A binder for this site has to satisfy two kinds of chemistry at once. The target surface offers a strip of β-strand with exposed apolar side chains, which favors a greasy, well-fitted partner, but the strip is flanked by small hydroxyl-bearing residues and by a cluster of acidic ones, which lose water on burial and need polar or charged partners in return. The target was a DUF2577 family protein from Cellulosilyticum, and the binder was a nanobody, a single antibody domain that reaches its target mainly through three loops, CDR1 to CDR3. Every structure and every outcome described here was computed by a structure prediction model, and none has been tested at the bench.

The target sequence, which may be one domain of the protein, was: MINNPYNGILSIIKQQNNTSSPAVVIGKVISNNPLSVSIGELFLDREDLMVNENIKGFNQGDTLAMVPTSNKQKYIILCKVVNL

The starting nanobody, numbered sequentially along the chain, was: EVQLVESGGGLVQPGGSLRLSCAASGGTFSSSLVGWFRQAPGKEREFVAAIEPKVGSTAYADSVKGRFTISADNSKNTAYLQMNSLKPEDTAVYYCAKKVSSNTMDWGQGTLVTVSS

Modelled complex:
């Protein structure tokens, strides 16, 4: 058990996976003019947002698929989504 | 730096009402987004309601729509959460929060709401 090198390697792989995945996050539209969004435990306004230019508009309560930029100073709205 | 102080939590029976207050000091709500989150034991903190005080736009989690109403009084630097028709699943610590930046919020200390028969 203790002498198994696979366990050491698996621990390192698990640590790397915890720190490196970009994640799609779910946002909810708070206001549509000016645009503001809640995401996780954050509130974002238009200075924090980039929008897929093909989205026609937003309504309060819309659910959004979003990704942060690498420095997390901006969040990109990819599309509106709905639960089925 | 803005400090947020929640008040109004307590024990209430199902179907009852409570009004939470969040007073800001050391700054203003101004055009900042303000809202409420809650955390039940063993669960992640979840969004409850938000308001943009300058415009008055509001949003609610689906689980509280029609029962909770968020409002703000800019002259008192205070946001309110009116909670009606309370259910046991509303039991949680309720936190007031205010936007600071794209990755930072100011948080209050939390006020406990317990809904129990």
């Amino acid at each position: 058990m203790i002498n198994n090198p696979y366990n050491g390697i698996l621990s390192i792989i698990k640590q790397q996976n915890n720190t490196s995945s970009p994640a799609v996050v779910i946002g909810k539209v708070i206001s549509n003019n000016p645009l503001s969004v809640s995401i996780g435990e954050l509130f974002l306004d238009r200075e924090d947002l980039m929008v897929n230019e093909n989205i026609k508009g937003f309504n309060q309560g819309d659910t959004l698929a979003m990704v942060p930029t690498s420095n997390k100073q901006k969040y990109i709205i990819l599309c509106k989504v709905v639960n089925l | 730096e803005v400090q947020l102080v929640e008040s109004g939590g307590g024990l209430v029976q199902p179907g009852g009402s409570l009004r939470l207050s969040c007073a800001a000091s050391g700054g203003t709500f101004s055009s900042s987004l303000v809202g409420w989150f809650r955390q039940a034991p063993g669960k992640e903190r979840e969004f409850v309601a938000a308001i943009e005080p300058k415009v008055g736009s509001t949003a609610y989690a689906d689980s509280v729509k029609g029962r909770f109403t968020i409002s703000a009084d800019n002259s008192k630097n205070t946001a309110y959460l009116q909670m009606n028709s309370l259910k046991p699943e509303d039991t949680a610590v309720y936190y007031c929060a205010k936007k600071v930046s794209s990755n930072t919020m100011d948080w209050g200390q939390g006020t406990l709401v317990t809904v129990s028969s």

In the starting model, binder residues Leu33 (CDR1), Ala50 (CDR2), Met105 (CDR3) and the framework residues Phe37 and Phe47 gathered around target Phe43, with Leu33 and Ala50 also touching target Ile30. Ser57 in CDR2 hydrogen-bonded to target Ser31, and the backbone of Thr58 hydrogen-bonded to target Gln60. On the acidic side, binder Lys99 in CDR3 formed salt bridges with target Asp45 and Asp48, while framework Arg45 paired with target Glu41. Binder Ser102 packed against target Asp48 and Gln73 and hydrogen-bonded to the backbone of target Lys72. Each variant below was compared with the parent sequence, meaning the best design up to that point; the starting nanobody was the first parent.

The binder was changed by p.Ser57Leu, and what followed for predicted binding was a severe impairment. The parent sequence was retained. Ser57 sits in CDR2, where its small hydroxyl side chain had packed against target Ser31 and hydrogen-bonded to it. The model gave no trustworthy placement for Leu57, so its new contacts could not be read. A likely reason for the loss is that leucine is larger and cannot hydrogen-bond through its side chain.

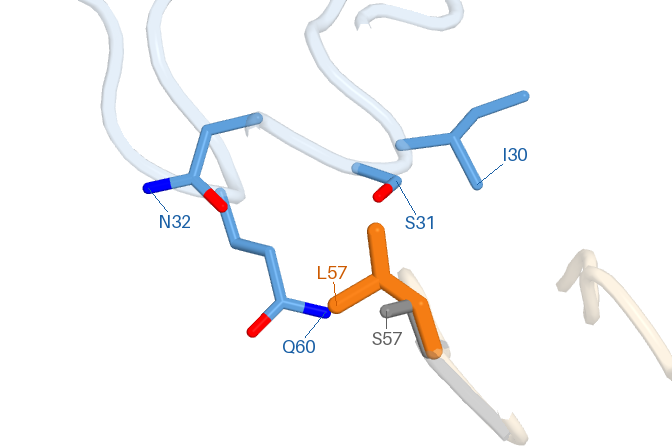
Close-up of p.Ser57Leu modelled in the parent pose, with the old side chain in gray, the new one in orange and target residues Ile30, Ser31, Asn32 and Gln60 in blue. Dashes in these pictures mark polar contacts in a single prediction; the discussion ignores those that don't recur across predictions.

In this model, p.Thr104Ser appeared to leave the binder no better or worse at binding the target, and the parent sequence stayed as it was. Thr104, in CDR3, had made only marginal contact with target Leu42, and Ser104 did the same. The exchange removed one methyl group and kept the hydroxyl, presumably too small a change at the edge of the interface to matter.

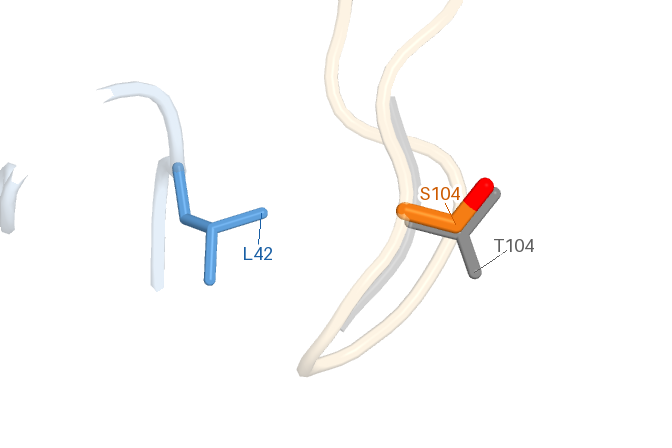
Close-up of p.Thr104Ser beside target residue Leu42.

Entry for p.Val34Ile: relative to the parent sequence, predicted binding persisted unchanged, and the mutation was not carried forward. Val34 lies in CDR1 and had only grazed target Phe43; Ile34 grazed it too. Elsewhere, binder Ser57 gained a hydrogen bond to target Gln60, while binder Ser102 lost its bond to the backbone of target Lys72. Adding one carbon to an already apolar side chain probably altered little at so slight a contact.

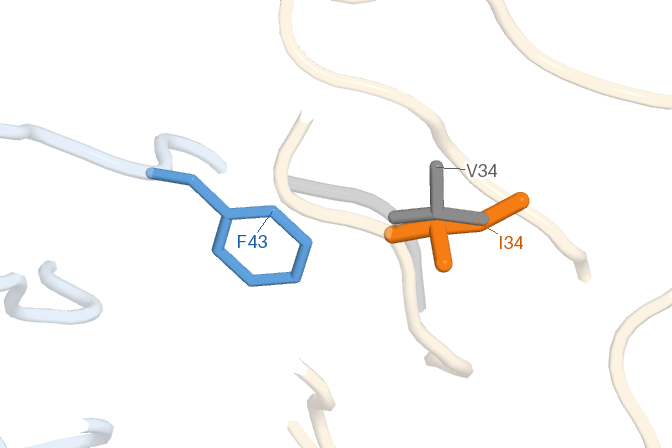
Close-up of p.Val34Ile beside target residue Phe43.

Swapped into the parent sequence, the p.Lys99His mutation greatly impaired predicted binding to the target, so Lys99 was kept. This CDR3 residue had lain over target Phe43, Leu44 and Asp45 while its charged end formed salt bridges with target Asp45 and Asp48. His99 could not be positioned with any certainty. Histidine is shorter than lysine and mostly uncharged near neutral pH, so it was probably a poorer partner for the acidic patch.

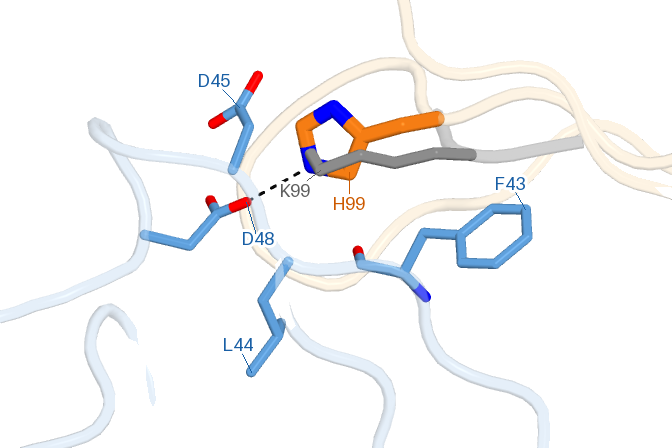
Close-up of p.Lys99His modelled near target residues Phe43, Leu44, Asp45 and Asp48.

The mutation p.Asn103Leu was expected to strengthen the complex with the target, and the gain was clear enough for the variant to become the new parent sequence. Asn103, in CDR3, had made only glancing contact with target Leu42 and Lys72. Leu103 instead packed against target Asp48, Gln73 and Tyr75. The rest of the interface shifted as well: binder Glu52 came to rest on target Ser31, Ala59 reached target Lys28, and Ser102 hydrogen-bonded to target Asp48 rather than packing on it, while Ser57 lost its hydrogen bond to target Ser31 and Lys99 its salt bridge with target Asp45. The improvement may reflect the replacement of a polar side chain by an apolar one that had more surface to bury.

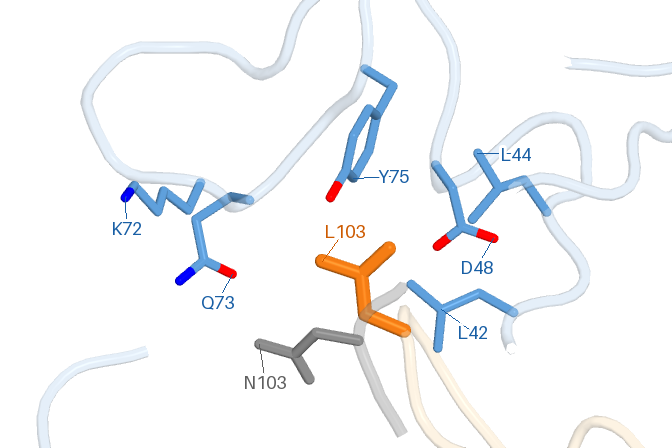
Close-up of p.Asn103Leu among target residues Leu42, Leu44, Asp48, Lys72, Gln73 and Tyr75.

The binder was changed by p.Leu103Tyr, and what followed for predicted binding was impairment, so Leu103 was retained. The leucine's packing on target Asp48, Gln73 and Tyr75 gave way to light touches on target Leu42, Lys72 and Gln73, and binder Ala59 lost its contact with target Lys28. The larger, rigid aromatic ring apparently did not fit where the leucine had.

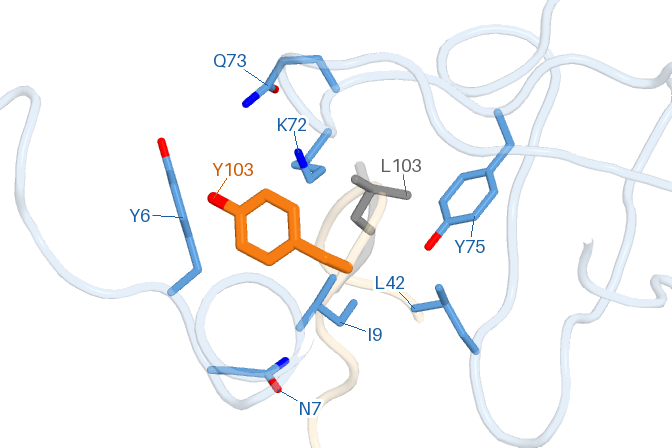
Close-up of p.Leu103Tyr with target residues Tyr6, Asn7, Ile9, Leu42, Lys72, Gln73 and Tyr75.

In this model, p.Thr58His/p.Met105Leu appeared to leave the binder far worse at binding the target, and neither mutation was kept. Thr58, in CDR2, had hydrogen-bonded to target Gln60 through both its backbone and its side chain. Met105, in CDR3, had packed against target Leu42 and Phe43. Neither His58 nor Leu105 was placed reliably. Because the two mutations were made together, the loss cannot be assigned to either one, and the contacts do not settle the matter.

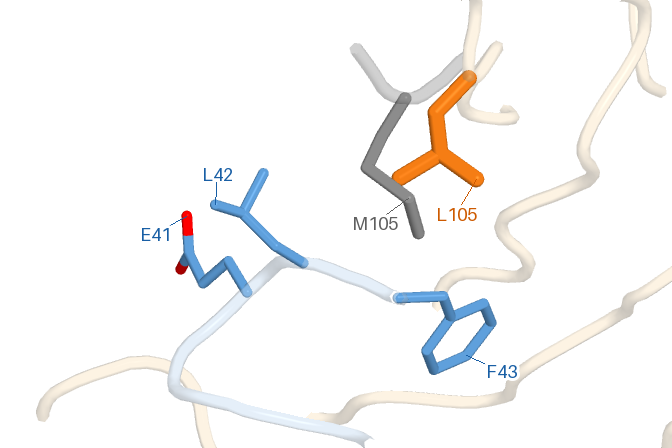
Close-up of p.Met105Leu, one of the two mutations in this variant, modelled near target residues Glu41, Leu42 and Phe43.

Entry for p.Lys99Tyr: relative to the parent sequence, predicted binding deteriorated badly, and the lysine stayed. In this parent, Lys99 packed on target Phe43, Leu44 and Asp45 and formed salt bridges with target Glu47 and Asp48. No dependable position emerged for Tyr99. Tyrosine could in principle have stacked on target Phe43, but it carries no positive charge to offset the neighboring acids, which is the probable reason for the loss.

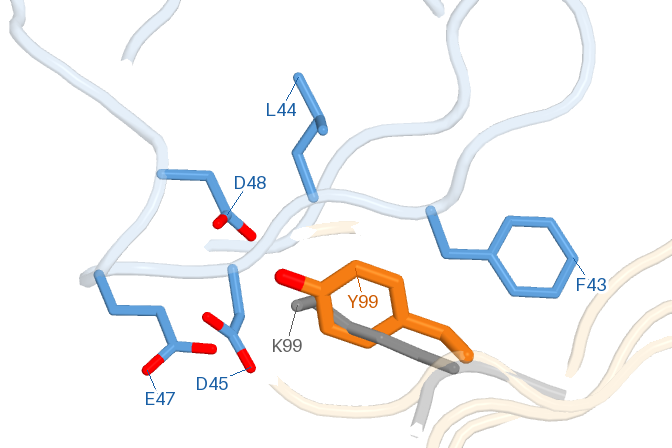
Close-up of p.Lys99Tyr modelled near target residues Phe43, Leu44, Asp45, Glu47 and Asp48.

Swapped into the parent sequence, the p.Leu103Val mutation severely impaired predicted binding to the target and was not carried forward. Val103 packed only on target Lys72, giving up the leucine's contacts with target Asp48, Gln73 and Tyr75. Binder Lys99 regained its salt bridge with target Asp45 and Ser102 its bond to the backbone of target Lys72, but binder Leu33 lost target Ile30, Phe47 lost target Ser38 and Glu52 lost target Ser31. Valine is apolar too, so its shorter side chain is the likelier problem.

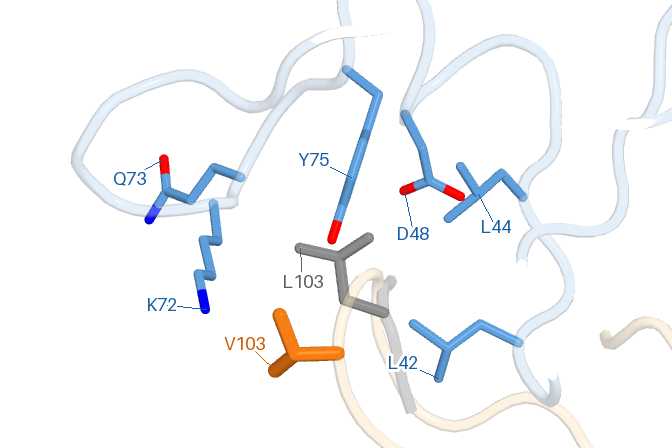
Close-up of p.Leu103Val among target residues Leu42, Leu44, Asp48, Lys72, Gln73 and Tyr75.

The mutation p.Leu103Gly was expected to weaken the complex with the target, and the parent sequence was unchanged. With no side chain, Gly103 did little more than brush target Leu42. Some polar contacts appeared elsewhere: binder Glu52 hydrogen-bonded to target Ser36, Ser57 to target Ser31, and Lys99 bridged to target Asp45. In exchange, Glu52 lost its packing on target Ser31, Ala59 its contact with target Lys28 and Lys99 its contact with target Leu44. The new polar contacts evidently did not make up for the missing apolar bulk.

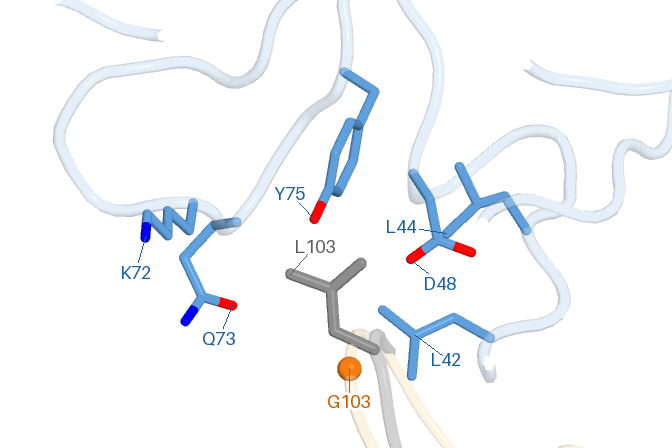
Close-up of p.Leu103Gly among target residues Leu42, Leu44, Asp48, Lys72, Gln73 and Tyr75.

The binder was changed by p.Gly35Asn/p.Ser57Gly, and what followed for predicted binding was a severe impairment; the parent sequence was retained. Gly35, in CDR1, had barely met target Phe43, whereas Ser57 packed on target Ser31. The model was unsure of both new residues. One mutation added a polar side chain and the other removed one, and this variant alone cannot show which did the damage.

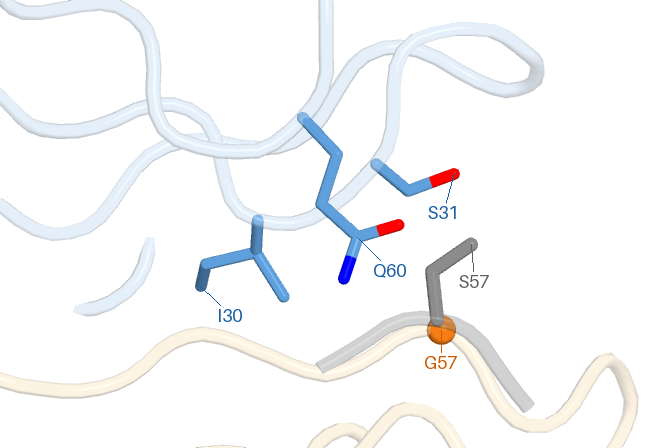
Close-up of p.Ser57Gly, one of the two mutations in this variant, modelled near target residues Ile30, Ser31 and Gln60.

In this model, p.Leu103Gln appeared to leave the binder worse at binding the target, and Leu103 remained. Gln103 hydrogen-bonded to the backbone of target Asn71 and packed on target Lys72, losing the leucine's three contacts. Binder Lys99 regained target Asp45, and Ser102 packed on target Asp48 and bonded to the backbone of target Lys72, yet binder Phe47, Glu52 and Ala59 lost their contacts with target Ser38, Ser31 and Lys28, respectively. Glutamine is about as long as leucine but polar, so length alone was apparently not enough.

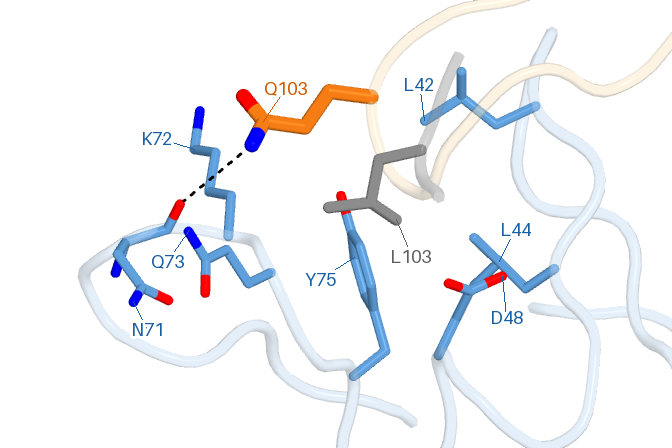
Close-up of p.Leu103Gln among target residues Leu42, Leu44, Asp48, Asn71, Lys72, Gln73 and Tyr75.

Entry for p.Leu33Tyr: relative to the parent sequence, predicted binding deteriorated greatly, and the mutation was dropped. Leu33, in CDR1, had packed against target Ile30, Ser36 and Phe43, close to the middle of the apolar strip. Tyr33 had no well-defined place in the model. The tyrosine is bulkier and brings a hydroxyl group, either of which may have suited this apolar contact poorly.

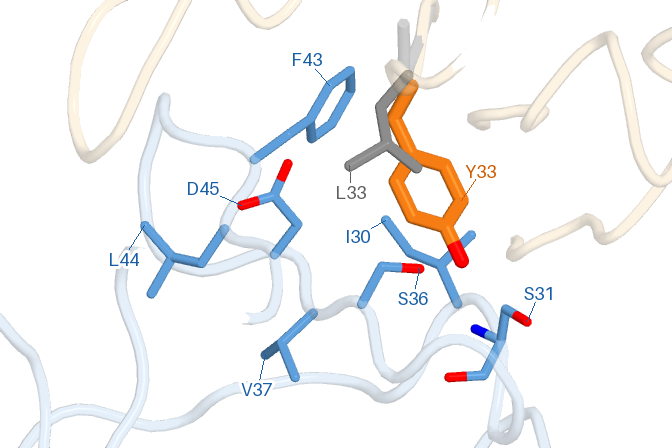
Close-up of p.Leu33Tyr modelled near target residues Ile30, Ser31, Ser36, Val37, Phe43, Leu44 and Asp45.

Swapped into the parent sequence, the p.Glu52Asn mutation boosted predicted binding to the target, a clear gain, and the variant became the new parent sequence. Glu52, in CDR2, had packed on target Ser31 without hydrogen-bonding to it. Asn52 kept the packing and added a hydrogen bond to the same serine. Binder Lys99 gained a hydrogen bond to the backbone of target Phe43 and lost its packing on target Leu44. A shorter, neutral amide was probably a better match for the serine than a charged carboxylate.

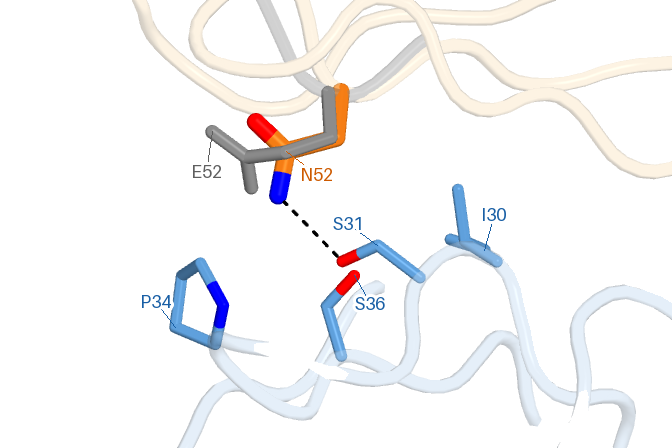
Close-up of p.Glu52Asn with target residues Ile30, Ser31, Pro34 and Ser36.

The mutation p.Leu103Val, now tried alongside Asn52, was expected to weaken the complex with the target, and Leu103 was kept. Val103 again packed on target Lys72 in place of target Asp48, Gln73 and Tyr75. Binder Leu33 gained contact with target Asp45, Lys99 a salt bridge with the same residue, and Ser102 packing on target Asp48, but Lys99 lost its bond to the backbone of target Phe43 and Ser102 its hydrogen bond to target Asp48. The shorter side chain remains the simplest explanation.

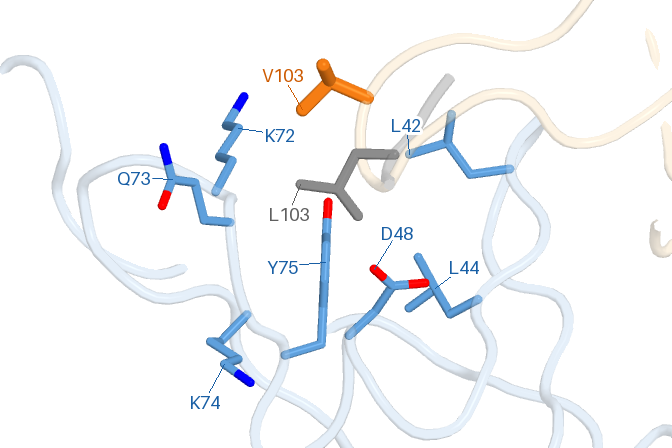
Close-up of p.Leu103Val in the Asn52 background, with target residues Leu42, Leu44, Asp48, Lys72, Gln73, Lys74 and Tyr75.

The binder was changed by p.Ser57Tyr, and what followed for predicted binding was a severe impairment, so the serine stayed. Tyr57 still packed on target Ser31, but the neighboring binder residue Asn52 no longer did, although its hydrogen bond was not among the losses. Binder Lys99 gained a salt bridge with target Glu47. The large ring may have crowded a spot that suited a small side chain.

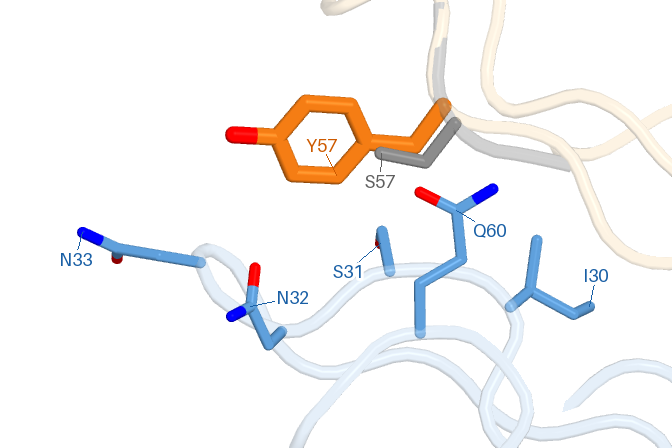
Close-up of p.Ser57Tyr with target residues Ile30, Ser31, Asn32, Asn33 and Gln60.

In this model, p.Leu33Tyr, placed in the Asn52 parent, appeared to leave the binder far worse at binding the target, and Leu33 was retained. The leucine's contacts with target Ile30, Ser36 and Phe43 were the same as before, and Tyr33 was once more too uncertain to interpret. The misfit suggested earlier, of size or polarity, would account for this result too.

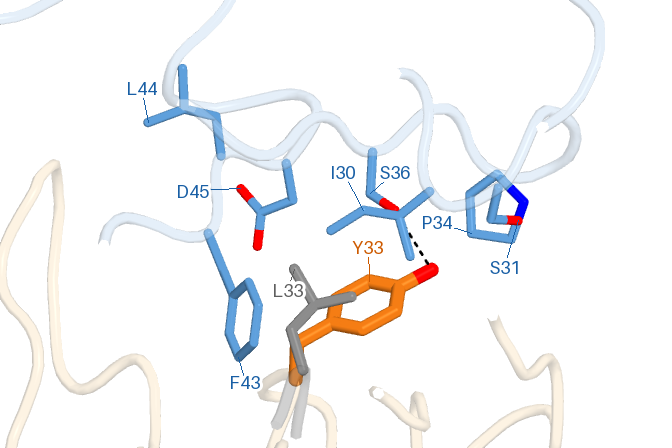
Close-up of p.Leu33Tyr in the Asn52 background, with target residues Ile30, Ser31, Pro34, Ser36, Phe43, Leu44 and Asp45.

Entry for p.Lys99Leu: relative to the parent sequence, predicted binding deteriorated severely, and the parent was unchanged. Here Lys99 packed on target Phe43 and Asp45, hydrogen-bonded to the backbone of target Phe43 and formed a salt bridge with target Asp48. Leu99 was not confidently located. Leucine could offer apolar contact but no charge, which probably left the target's acids unanswered.

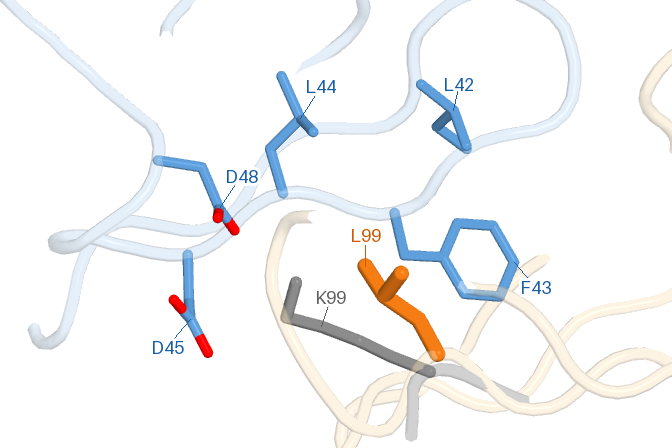
Close-up of p.Lys99Leu modelled near target residues Leu42, Phe43, Leu44, Asp45 and Asp48.

Swapped into the parent sequence, the p.Gly56Asp/p.Ser101Gly pair boosted predicted binding to the target, a clear gain, and both mutations were carried forward. Neither Gly56, in CDR2, nor Asp56 held a steady contact with the target. Ser101, in CDR3, had none either, and Gly101 only skimmed target Glu47. The changes lay at neighboring residues: binder Ser57 hydrogen-bonded to the backbone of target Ile30, and Lys99 packed on target Leu44 and bridged to target Glu47, losing its bond to the backbone of target Phe43. The contacts do not show how the mutations produced these shifts, and the benefit cannot be divided between them.

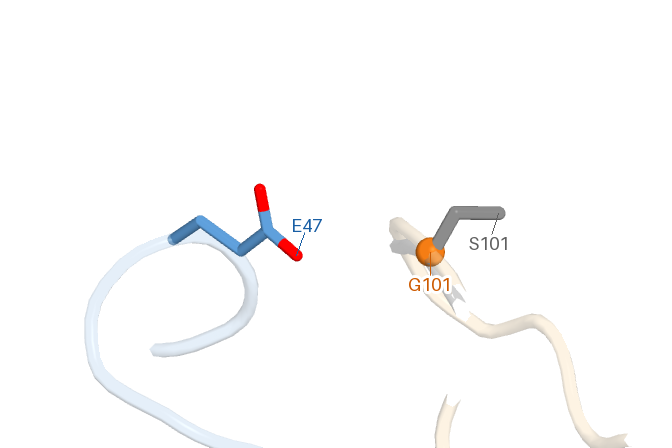
Close-up of p.Ser101Gly, one of the two mutations in this variant, beside target residue Glu47.

This last parent sequence was the best design overall. It carried Asn52, Asp56, Gly101 and Leu103, and was predicted to bind far better than the starting nanobody: EVQLVESGGGLVQPGGSLRLSCAASGGTFSSSLVGWFRQAPGKEREFVAAINPKVDSTAYADSVKGRFTISADNSKNTAYLQMNSLKPEDTAVYYCAKKVGSLTMDWGQGTLVTVSS

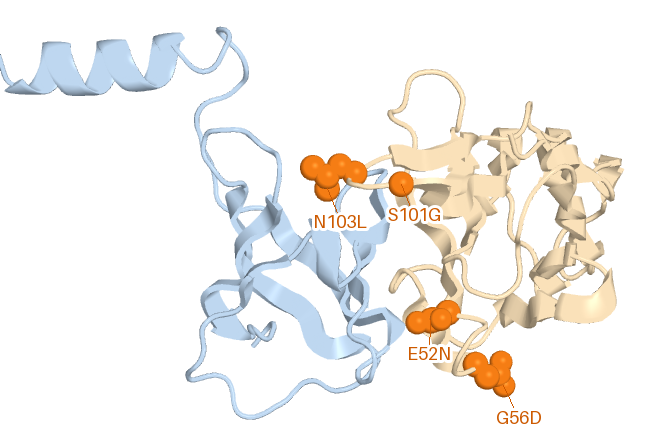
The whole complex of the best design, with the target in pale blue, the binder in pale orange and the side chains that differ from the start as orange spheres.

Taken together, the predictions favored a binder with an apolar center, small polar groups on one side and a positive charge on the other. At the center, Leu33 served target Ile30, Ser36 and Phe43, and tyrosine was strongly disfavored there in both backgrounds. Position 103 called for an apolar side chain of leucine's size and shape, able to reach target Asp48, Gln73 and Tyr75: the original asparagine, as well as tyrosine, valine, glycine and glutamine, all ranked below it. Position 99 called for lysine, whose charge faced target Asp45, Glu47 and Asp48; histidine, tyrosine and leucine were all strongly disfavored. Near target Ser31, position 57 favored a small serine over leucine or tyrosine, with glycine unresolved because it was tested only alongside p.Gly35Asn, and position 52 favored neutral asparagine over glutamate. Conservative changes at positions 34 and 104, on the margins, made no predicted difference. Thr58 and Met105 are best left alone, though the evidence comes from a single joint variant, and Asp56 with Gly101 is best treated as a pair. For this target, the predictions thus advise against putting bulk beside target Ser31, removing the positive charge facing the acidic patch, or trading the leucines at positions 33 and 103 for the alternatives tried.